The starting design is a helical minibinder of 73 residues, set against the citrate lyase acyl carrier protein from Bacillota. Its second helix lies along a helix of the target, and its third helix reaches a neighbouring loop. Structures and binding outcomes here are all predictions, with no measured affinities behind them.

Target sequence: MKILNTAVAGTLESSDVYVKVEPSDTLEISIESVVYNQFAEEIRASVESVLNELGVESGKISINDKGAIDCVIQARVETAIKRAGGNH

Starting binder sequence: GLSQGELRALGRQWMRQVRSALRKMPIADDDRRALARGHRKMIDRAVRSGDPAEVEQARRDVEKFLASAKRQQ

The predicted pose of the binder on its target:
Amino acid sequence: MKILNTAVAGTLESSDVYVKVEPSDTLEISIESVVYNQFAEEIRASVESVLNELGVESGKISINDKGAIDCVIQARVETAIKRAGGNH
Amino acid sequence: GLSQGELRALGRQWMRQVRSALRKMPIADDDRRALARGHRKMIDRAVRSGDPAEVEQARRDVEKFLASAKRQQ
């Protein structure tokens, strides 16, 4: 899939994550998290896993995590990417 | 530890709770589907592993999500 438009998913509420994706010629993953020092590598790996599953090779993916569980982070990334690729 | 049959039953119970919470949340259908799929994958992985630590982590994650979903209703 390709990131063709800017799209968002999720919220900034406690235990949620806010995800923004934007078109870009490069692949950039930017992570903010209330548990950054403890879990940044795990969060990055979870995001990369979704990108690989969906075949996304480029774009800017911005993560603002308020303590979401891993499967919620992955769900929000997936939704943002699907919204950014057009209607399905 | 729990048998595989007991773990699968527990996983089905957790998925029922997750789907019930998702029905009550004021979210779009695409959000609801992605959240359900994500929980399914997480729970199924824990159940297939049979590892008590992974099962306990899945339990904690489900409970954290259910508490968060209740706050958003």

The centre of the interface is largely nonpolar. On binder helix 2, Ala34 rests on the target's Ala75, Leu35 on its Val72 and Ala75, and His39 and Met42 on its Cys71. Salt bridges border this patch: the binder's Asp30 pairs with target Arg83, Asp31 with target Arg76 and Arg83, Arg37 with target Glu78, and Lys41 with target Glu53. On binder helix 3, Phe65 covers the target's Val72, while Asp61 and Lys64 lean on its Ile69. Lys64 also hydrogen bonds to the backbone of target Gly67.

Each variant is made from the template, the best design up to that point, and is compared with it. Replacements always refer to binder residues.

When Gly38 to Ile, Ser68 to Gln and Arg71 to Ser are introduced into the template, predicted binding declines sharply. In the template, Gly38 on helix 2 only grazes the target's Cys71, and the two helix 3 residues brush its Ser14 and Ser15. The variant cannot be placed reliably, so its contacts are unknown. A branched isoleucine might crowd the spot where the helices meet, but the loss cannot be assigned to any one replacement.

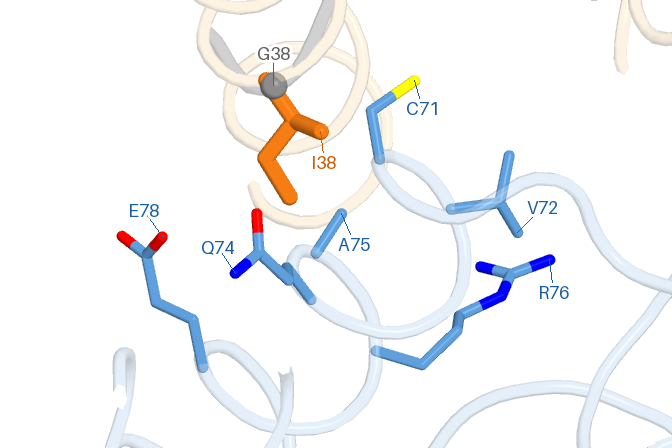
Gly38 to Ile, laid onto the template's pose near target Cys71, Gln74, Ala75 and Glu78, with the old residue in gray, the new one in orange and the target's residues in blue. The close-ups each come from a single predicted structure, whose polar contacts are dashed; the description keeps to bonds found in a majority of the models.

The variant with Ala28 to Ser, Arg37 to His and Lys41 to Arg is predicted to lose much of its affinity. Ala28 lies in a loop, just within reach of the target's Arg83, while Arg37 and Lys41 form the bridges to target Glu78 and Glu53. No dependable pose emerges. Histidine is shorter than arginine and mostly neutral, which makes it a plausible culprit, although the other replacements may contribute.

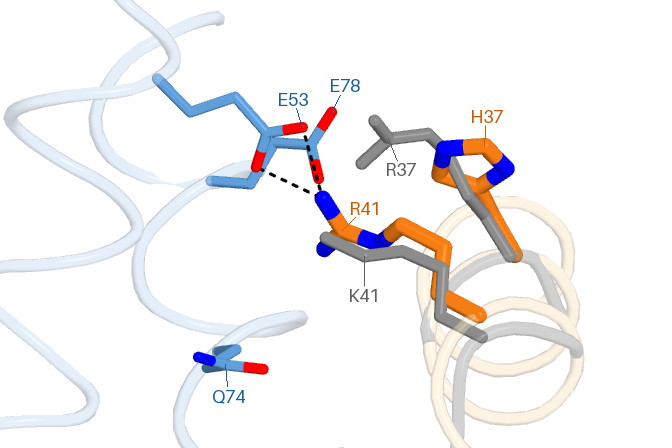
Arg37 to His and Lys41 to Arg, shown with target Glu53, Gln74 and Glu78.

Introduce Ala9 to Arg, Gly38 to Asn and Arg48 to Ala, and the result is an improvement in predicted binding. Position 9 on helix 1 and position 48 on helix 2 make no lasting contact with the target, before or after. At position 38, where glycine hardly met the surface, asparagine packs against the target's Cys71, Gln74 and Ala75 and hydrogen bonds to its Glu78. A compact amide seems suited to filling this gap while offering a donor to the nearby carboxylate. That is the most visible explanation, though no variant separates it from the other two replacements. All three pass into the new template.

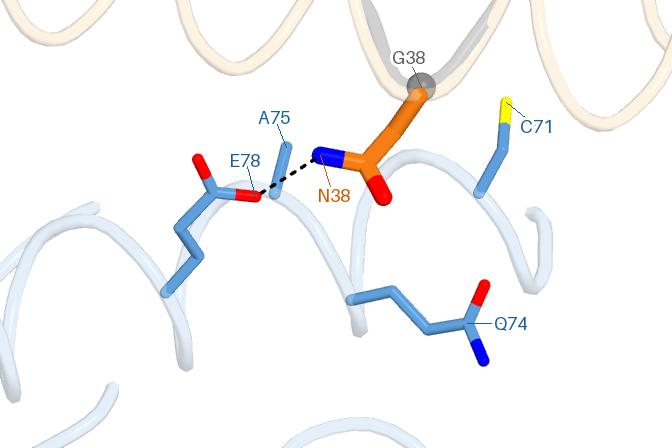
Gly38 to Asn, shown with target Cys71, Gln74, Ala75 and Glu78.

Between Asn38 to Tyr and the template, the predicted advantage goes to the template. Tyrosine still packs on the target's Cys71 and Gln74, but it gives up Ala75 and the bond to Glu78, instead touching and hydrogen bonding to target Asp70. The whole binder shifts. Its Asp31 gains a hydrogen bond to target Thr79, its Ala34 meets target Glu78, and its Leu35 trades target Val72 for Cys71. Meanwhile binder Met42 leaves target Cys71, and binder Asp61 leaves target Ile69. The ring appears too large for the original arrangement, and the new contacts do not seem to repay the lost ones.

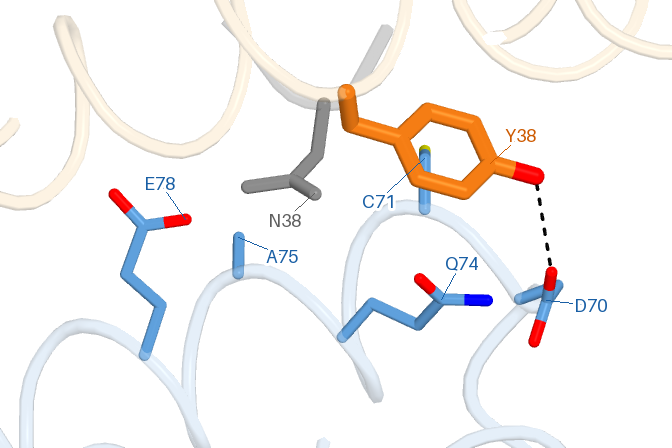
Asn38 to Tyr, shown with target Asp70, Cys71, Gln74, Ala75 and Glu78.

Judged against the template, Lys41 to Tyr confers greatly diminished binding in the prediction. Lysine reaches from helix 2 to the target's Glu53, whereas the tyrosine variant has no trustworthy placement. A neutral ring cannot form that salt bridge, which suggests that the charge, the flexible reach or both matter here.

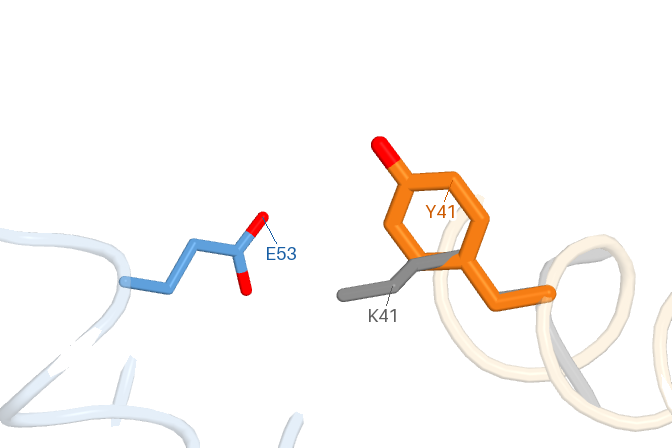
Lys41 to Tyr, laid onto the template's pose beside target Glu53.

When Leu35 to Val enters the template, computed binding falls steeply. Leucine sits in the nonpolar centre, against the target's Val72 and Ala75, and with valine the binder finds no convincing pose. Valine is also hydrophobic, but it is shorter and less comfortable in a helix. It may fail to reach the target surface, weaken helix 2, or both.

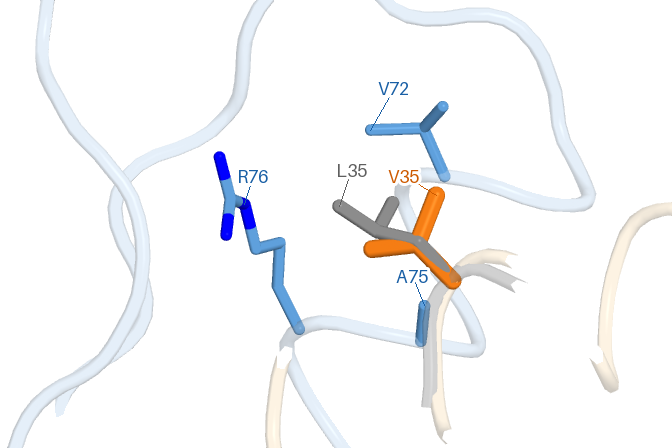
Leu35 to Val, laid onto the template's pose near target Val72, Ala75 and Arg76.

The Arg8 to Glu variant is expected to gain affinity for the target. Position 8 lies on helix 1, and neither side chain holds a steady contact with the target, so the contacts do not explain the gain. One possibility is that an acid near the start of the helix, among many arginines, steadies the binder's own fold. Glu8 joins the template.

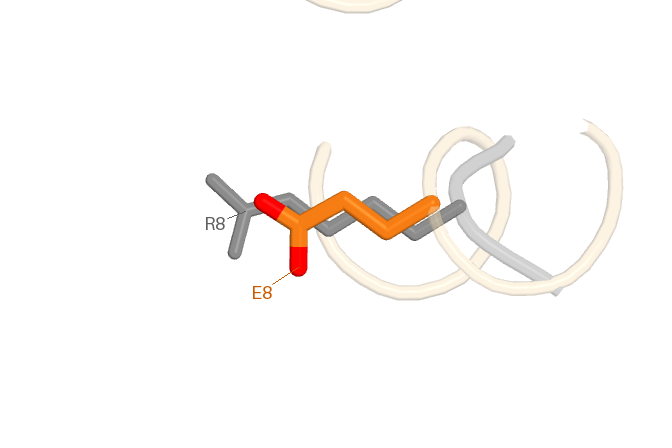
Arg8 to Glu, with no target residue close enough to be drawn.

Introduce Asp61 to Tyr and the prediction is a large decline in binding. Both the old and the new side chain pack from helix 3 onto the target's Ile69. An aromatic ring might look like a better partner for isoleucine than an acid does, yet it brings no benefit, and the retained contact leaves the decline unexplained.

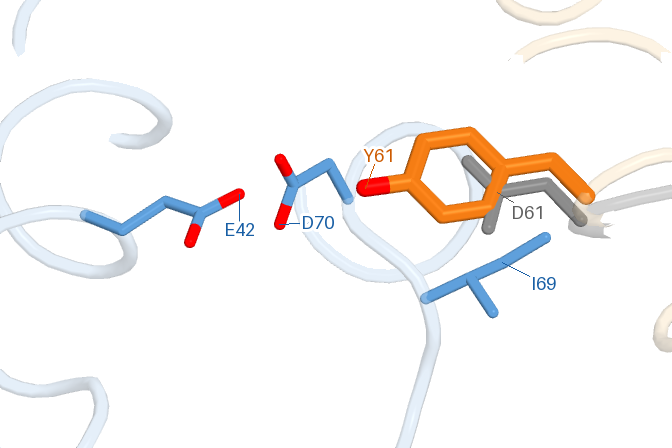
Asp61 to Tyr, shown with target Glu42, Ile69 and Asp70.

For Arg71 to His against the template, the predicted result is roughly a tie. Arginine, near the end of helix 3, only skims the target's Ser14 and Ser15, and histidine makes no persistent contact at all. This fringe of the interface apparently contributes little. The template keeps Arg71.

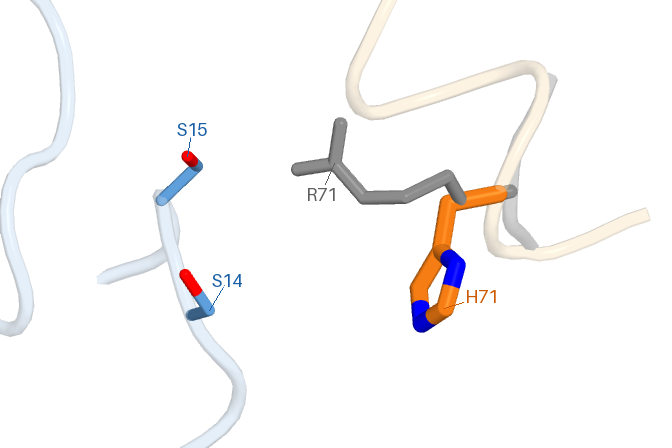
Arg71 to His, shown with target Ser14 and Ser15.

Compared with the template, Asp61 to Glu gives much weaker modelled binding. The charge is unchanged, the side chain is just one methylene longer, and it still rests on the target's Ile69. Again the contacts offer no cause. Since both tyrosine and glutamate fare badly, the shortness of aspartate may be what suits this position.

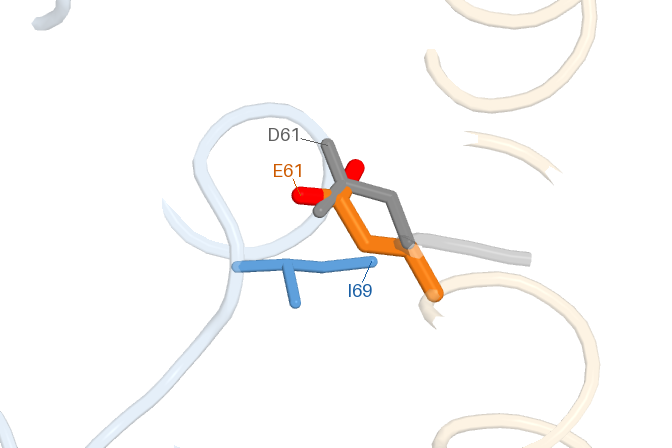
Asp61 to Glu, shown with target Ile69.

When Lys64 to Arg is made in the template, predicted binding drops heavily. Arginine keeps both of lysine's interactions, the hydrogen bond to the backbone of target Gly67 and the packing on target Ile69. Its broad guanidinium group may fit the loop less well than a small amine, but nothing in the contacts demonstrates this.

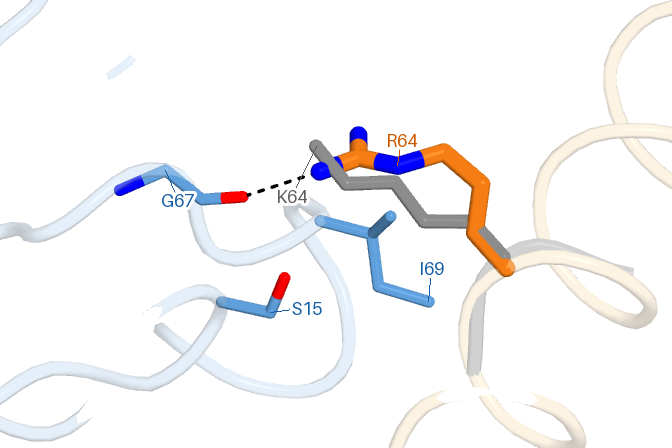
Lys64 to Arg, shown with target Ser15, Gly67 and Ile69.

The Asn38 to Lys variant is predicted to lose a great deal of affinity. Lysine preserves the packing on the target's Cys71, Gln74 and Ala75, and exchanges the hydrogen bond to Glu78 for salt bridges to both Glu53 and Glu78. On contacts alone this would look favorable. However, the binder's Arg37 and Lys41 already serve those acids, so another positive charge may crowd them and be costly to bury. Together with the tyrosine result, this points to a preference for a small, neutral side chain.

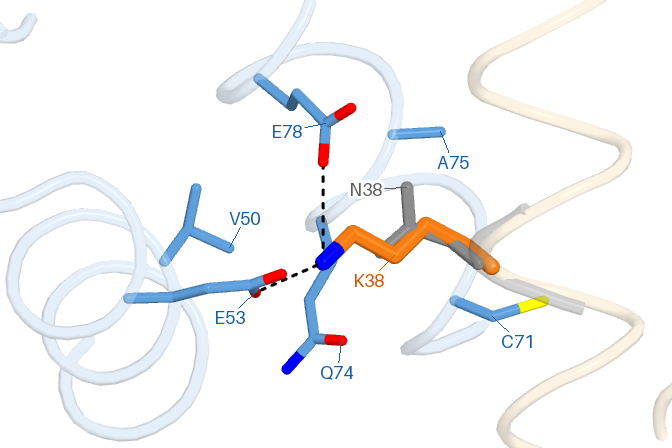
Asn38 to Lys, shown with target Glu53, Cys71, Gln74, Ala75 and Glu78.

Introduce Asp30 to Leu and what follows is a steep decline in computed binding. Aspartate, near the start of helix 2, pairs with the target's Arg83, and the leucine variant settles into no reliable pose. Leucine has no charge to offer arginine, and the bridge from the binder's neighbouring Asp31 seems insufficient on its own.

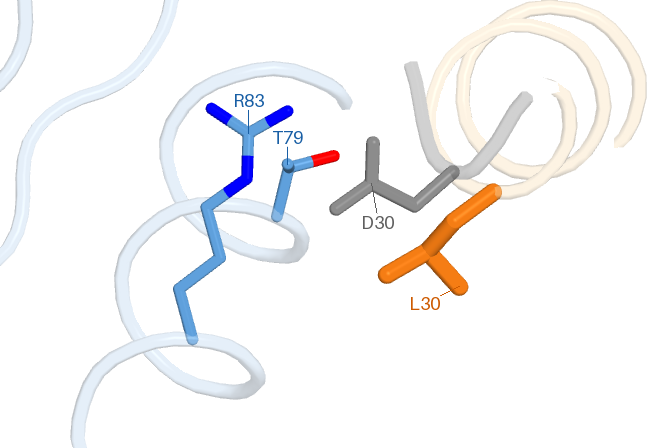
Asp30 to Leu, laid onto the template's pose near target Thr79 and Arg83.

With Asp30 to Trp, Ala34 to Asp and Met42 to Lys set against the template, the template has a wide predicted advantage. The original helix 2 residues engage the target's Arg83, Ala75 and Cys71, respectively, and the variant's position is too uncertain to show what becomes of those contacts. It removes a bridging acid and puts charges at two nonpolar packing sites. Any of these changes could be harmful, and their shares cannot be separated.

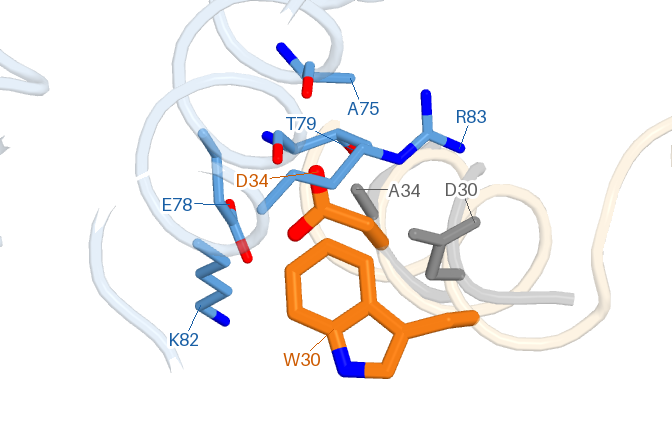
Ala34 to Asp and Asp30 to Trp, laid onto the template's pose near target Ala75, Glu78, Thr79 and Arg83.

Judged against the template, Leu35 to Phe is expected to weaken binding greatly. The ring keeps the packing on the target's Val72 and Ala75 and adds its Arg76, but the binder moves. Binder Asn38 loses target Cys71, binder Asp61 loses target Ile69, and binder Lys64 loses its bond to the backbone of target Gly67. The extra bulk probably levers the binder out of its seat. With the smaller valine also unfavorable, this site appears to be sized for leucine.

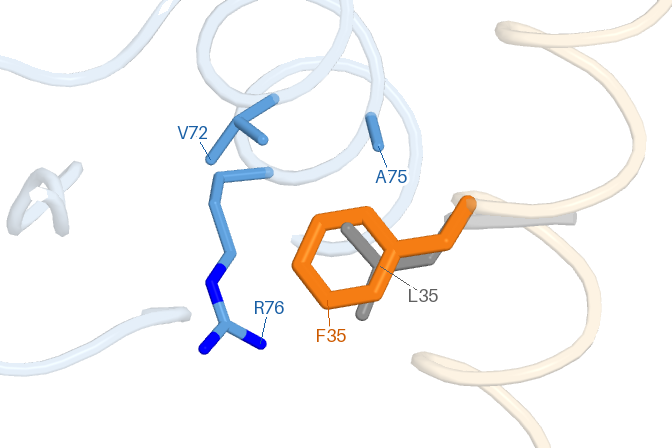
Leu35 to Phe, shown with target Val72, Ala75 and Arg76.

When Phe65 to Met is introduced, modelled binding declines markedly. Phenylalanine packs from helix 3 onto the target's Val72, and the methionine variant yields no credible pose. A flexible chain may be a poor substitute for a broad, rigid ring, which could also help brace the binder's own helices.

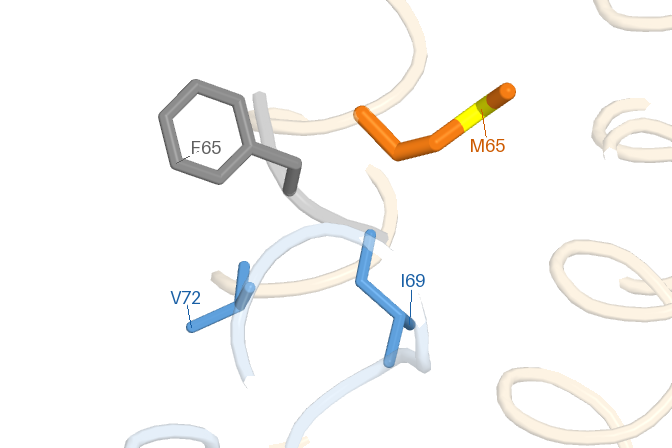
Phe65 to Met, laid onto the template's pose near target Ile69 and Val72.

The variant carrying Ala34 to Thr, Lys41 to Asn and Lys64 to Arg is predicted to bind far less well. In the template these positions meet the target at Ala75, at Glu53, and at Gly67 and Ile69, respectively, while the variant cannot be positioned with confidence. Threonine adds a branch at a close contact, and asparagine removes a bridging charge. Arg64 is already strongly unfavorable alone, so the result says little about the other two.

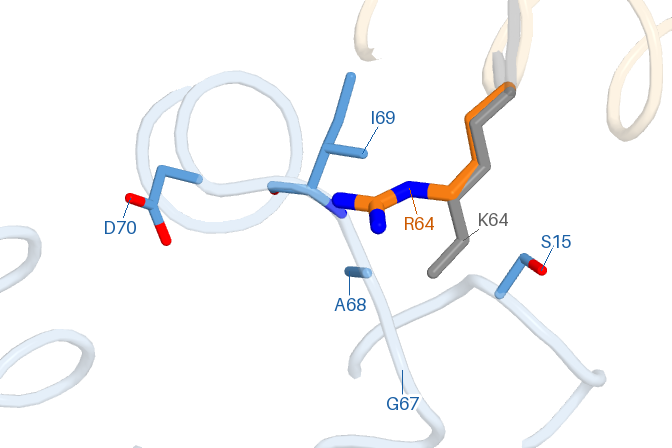
Lys64 to Arg, laid onto the template's pose near target Ser15, Gly67, Ile69 and Asp70.

Introduce Arg37 to Ser and the outcome is a large loss of predicted binding. In the current template, this helix 2 arginine bridges both Glu53 and Glu78 of the target. Serine, short and uncharged, maintains no contact with the target. Losing the link to both acids is the likely cause.

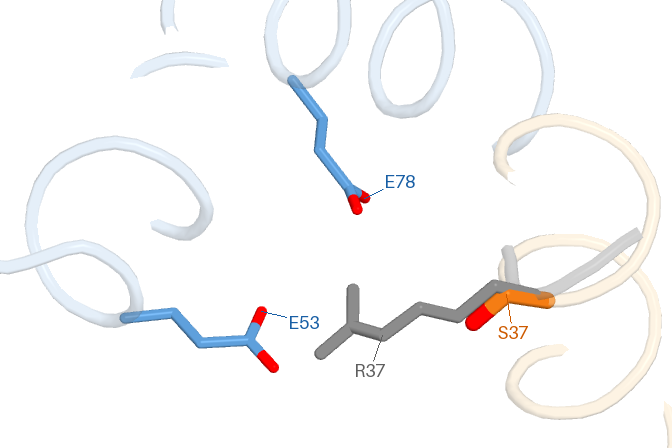
Arg37 to Ser, shown with target Glu53 and Glu78.

The best design overall carries Arg8 to Glu, Ala9 to Arg, Gly38 to Asn and Arg48 to Ala. It is predicted to bind far better than the starting design, and its interface is modelled with confidence.

Final binder sequence: GLSQGELERLGRQWMRQVRSALRKMPIADDDRRALARNHRKMIDRAVASGDPAEVEQARRDVEKFLASAKRQQ

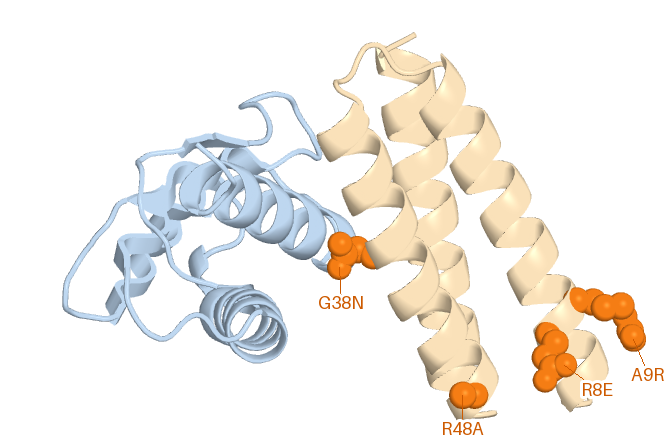
The whole final complex, with the target in pale blue, the binder in pale orange and the side chains that differ from the start as orange spheres.

Against this target, the predictions favor a closely fitted nonpolar centre bordered by complementary charges. The target's Val72 and Ala75 are best served by the binder's Leu35 and Phe65, with little apparent room to change their size or shape. At binder position 38, a compact, neutral asparagine that can bond to target Glu78 is preferred over tyrosine or lysine. The binder's Ala34, His39 and Met42 complete the patch, though none is tested alone.

Around the centre, the predictions favor acids at binder positions 30 and 31 facing the target's Arg83 and Arg76, with direct evidence only for position 30. They also favor the long, positive Arg37 and Lys41 facing its Glu53 and Glu78. At the target's Gly67 and Ile69 loop, the binder's Asp61 and Lys64 are preferred even over close chemical relatives. The changes to avoid are those that remove a bridging charge, add bulk that shifts the pose, or crowd another positive charge into position 38. Extra contacts do not guarantee better predicted binding, while a position away from the target, such as the binder's residue 8, can still improve it.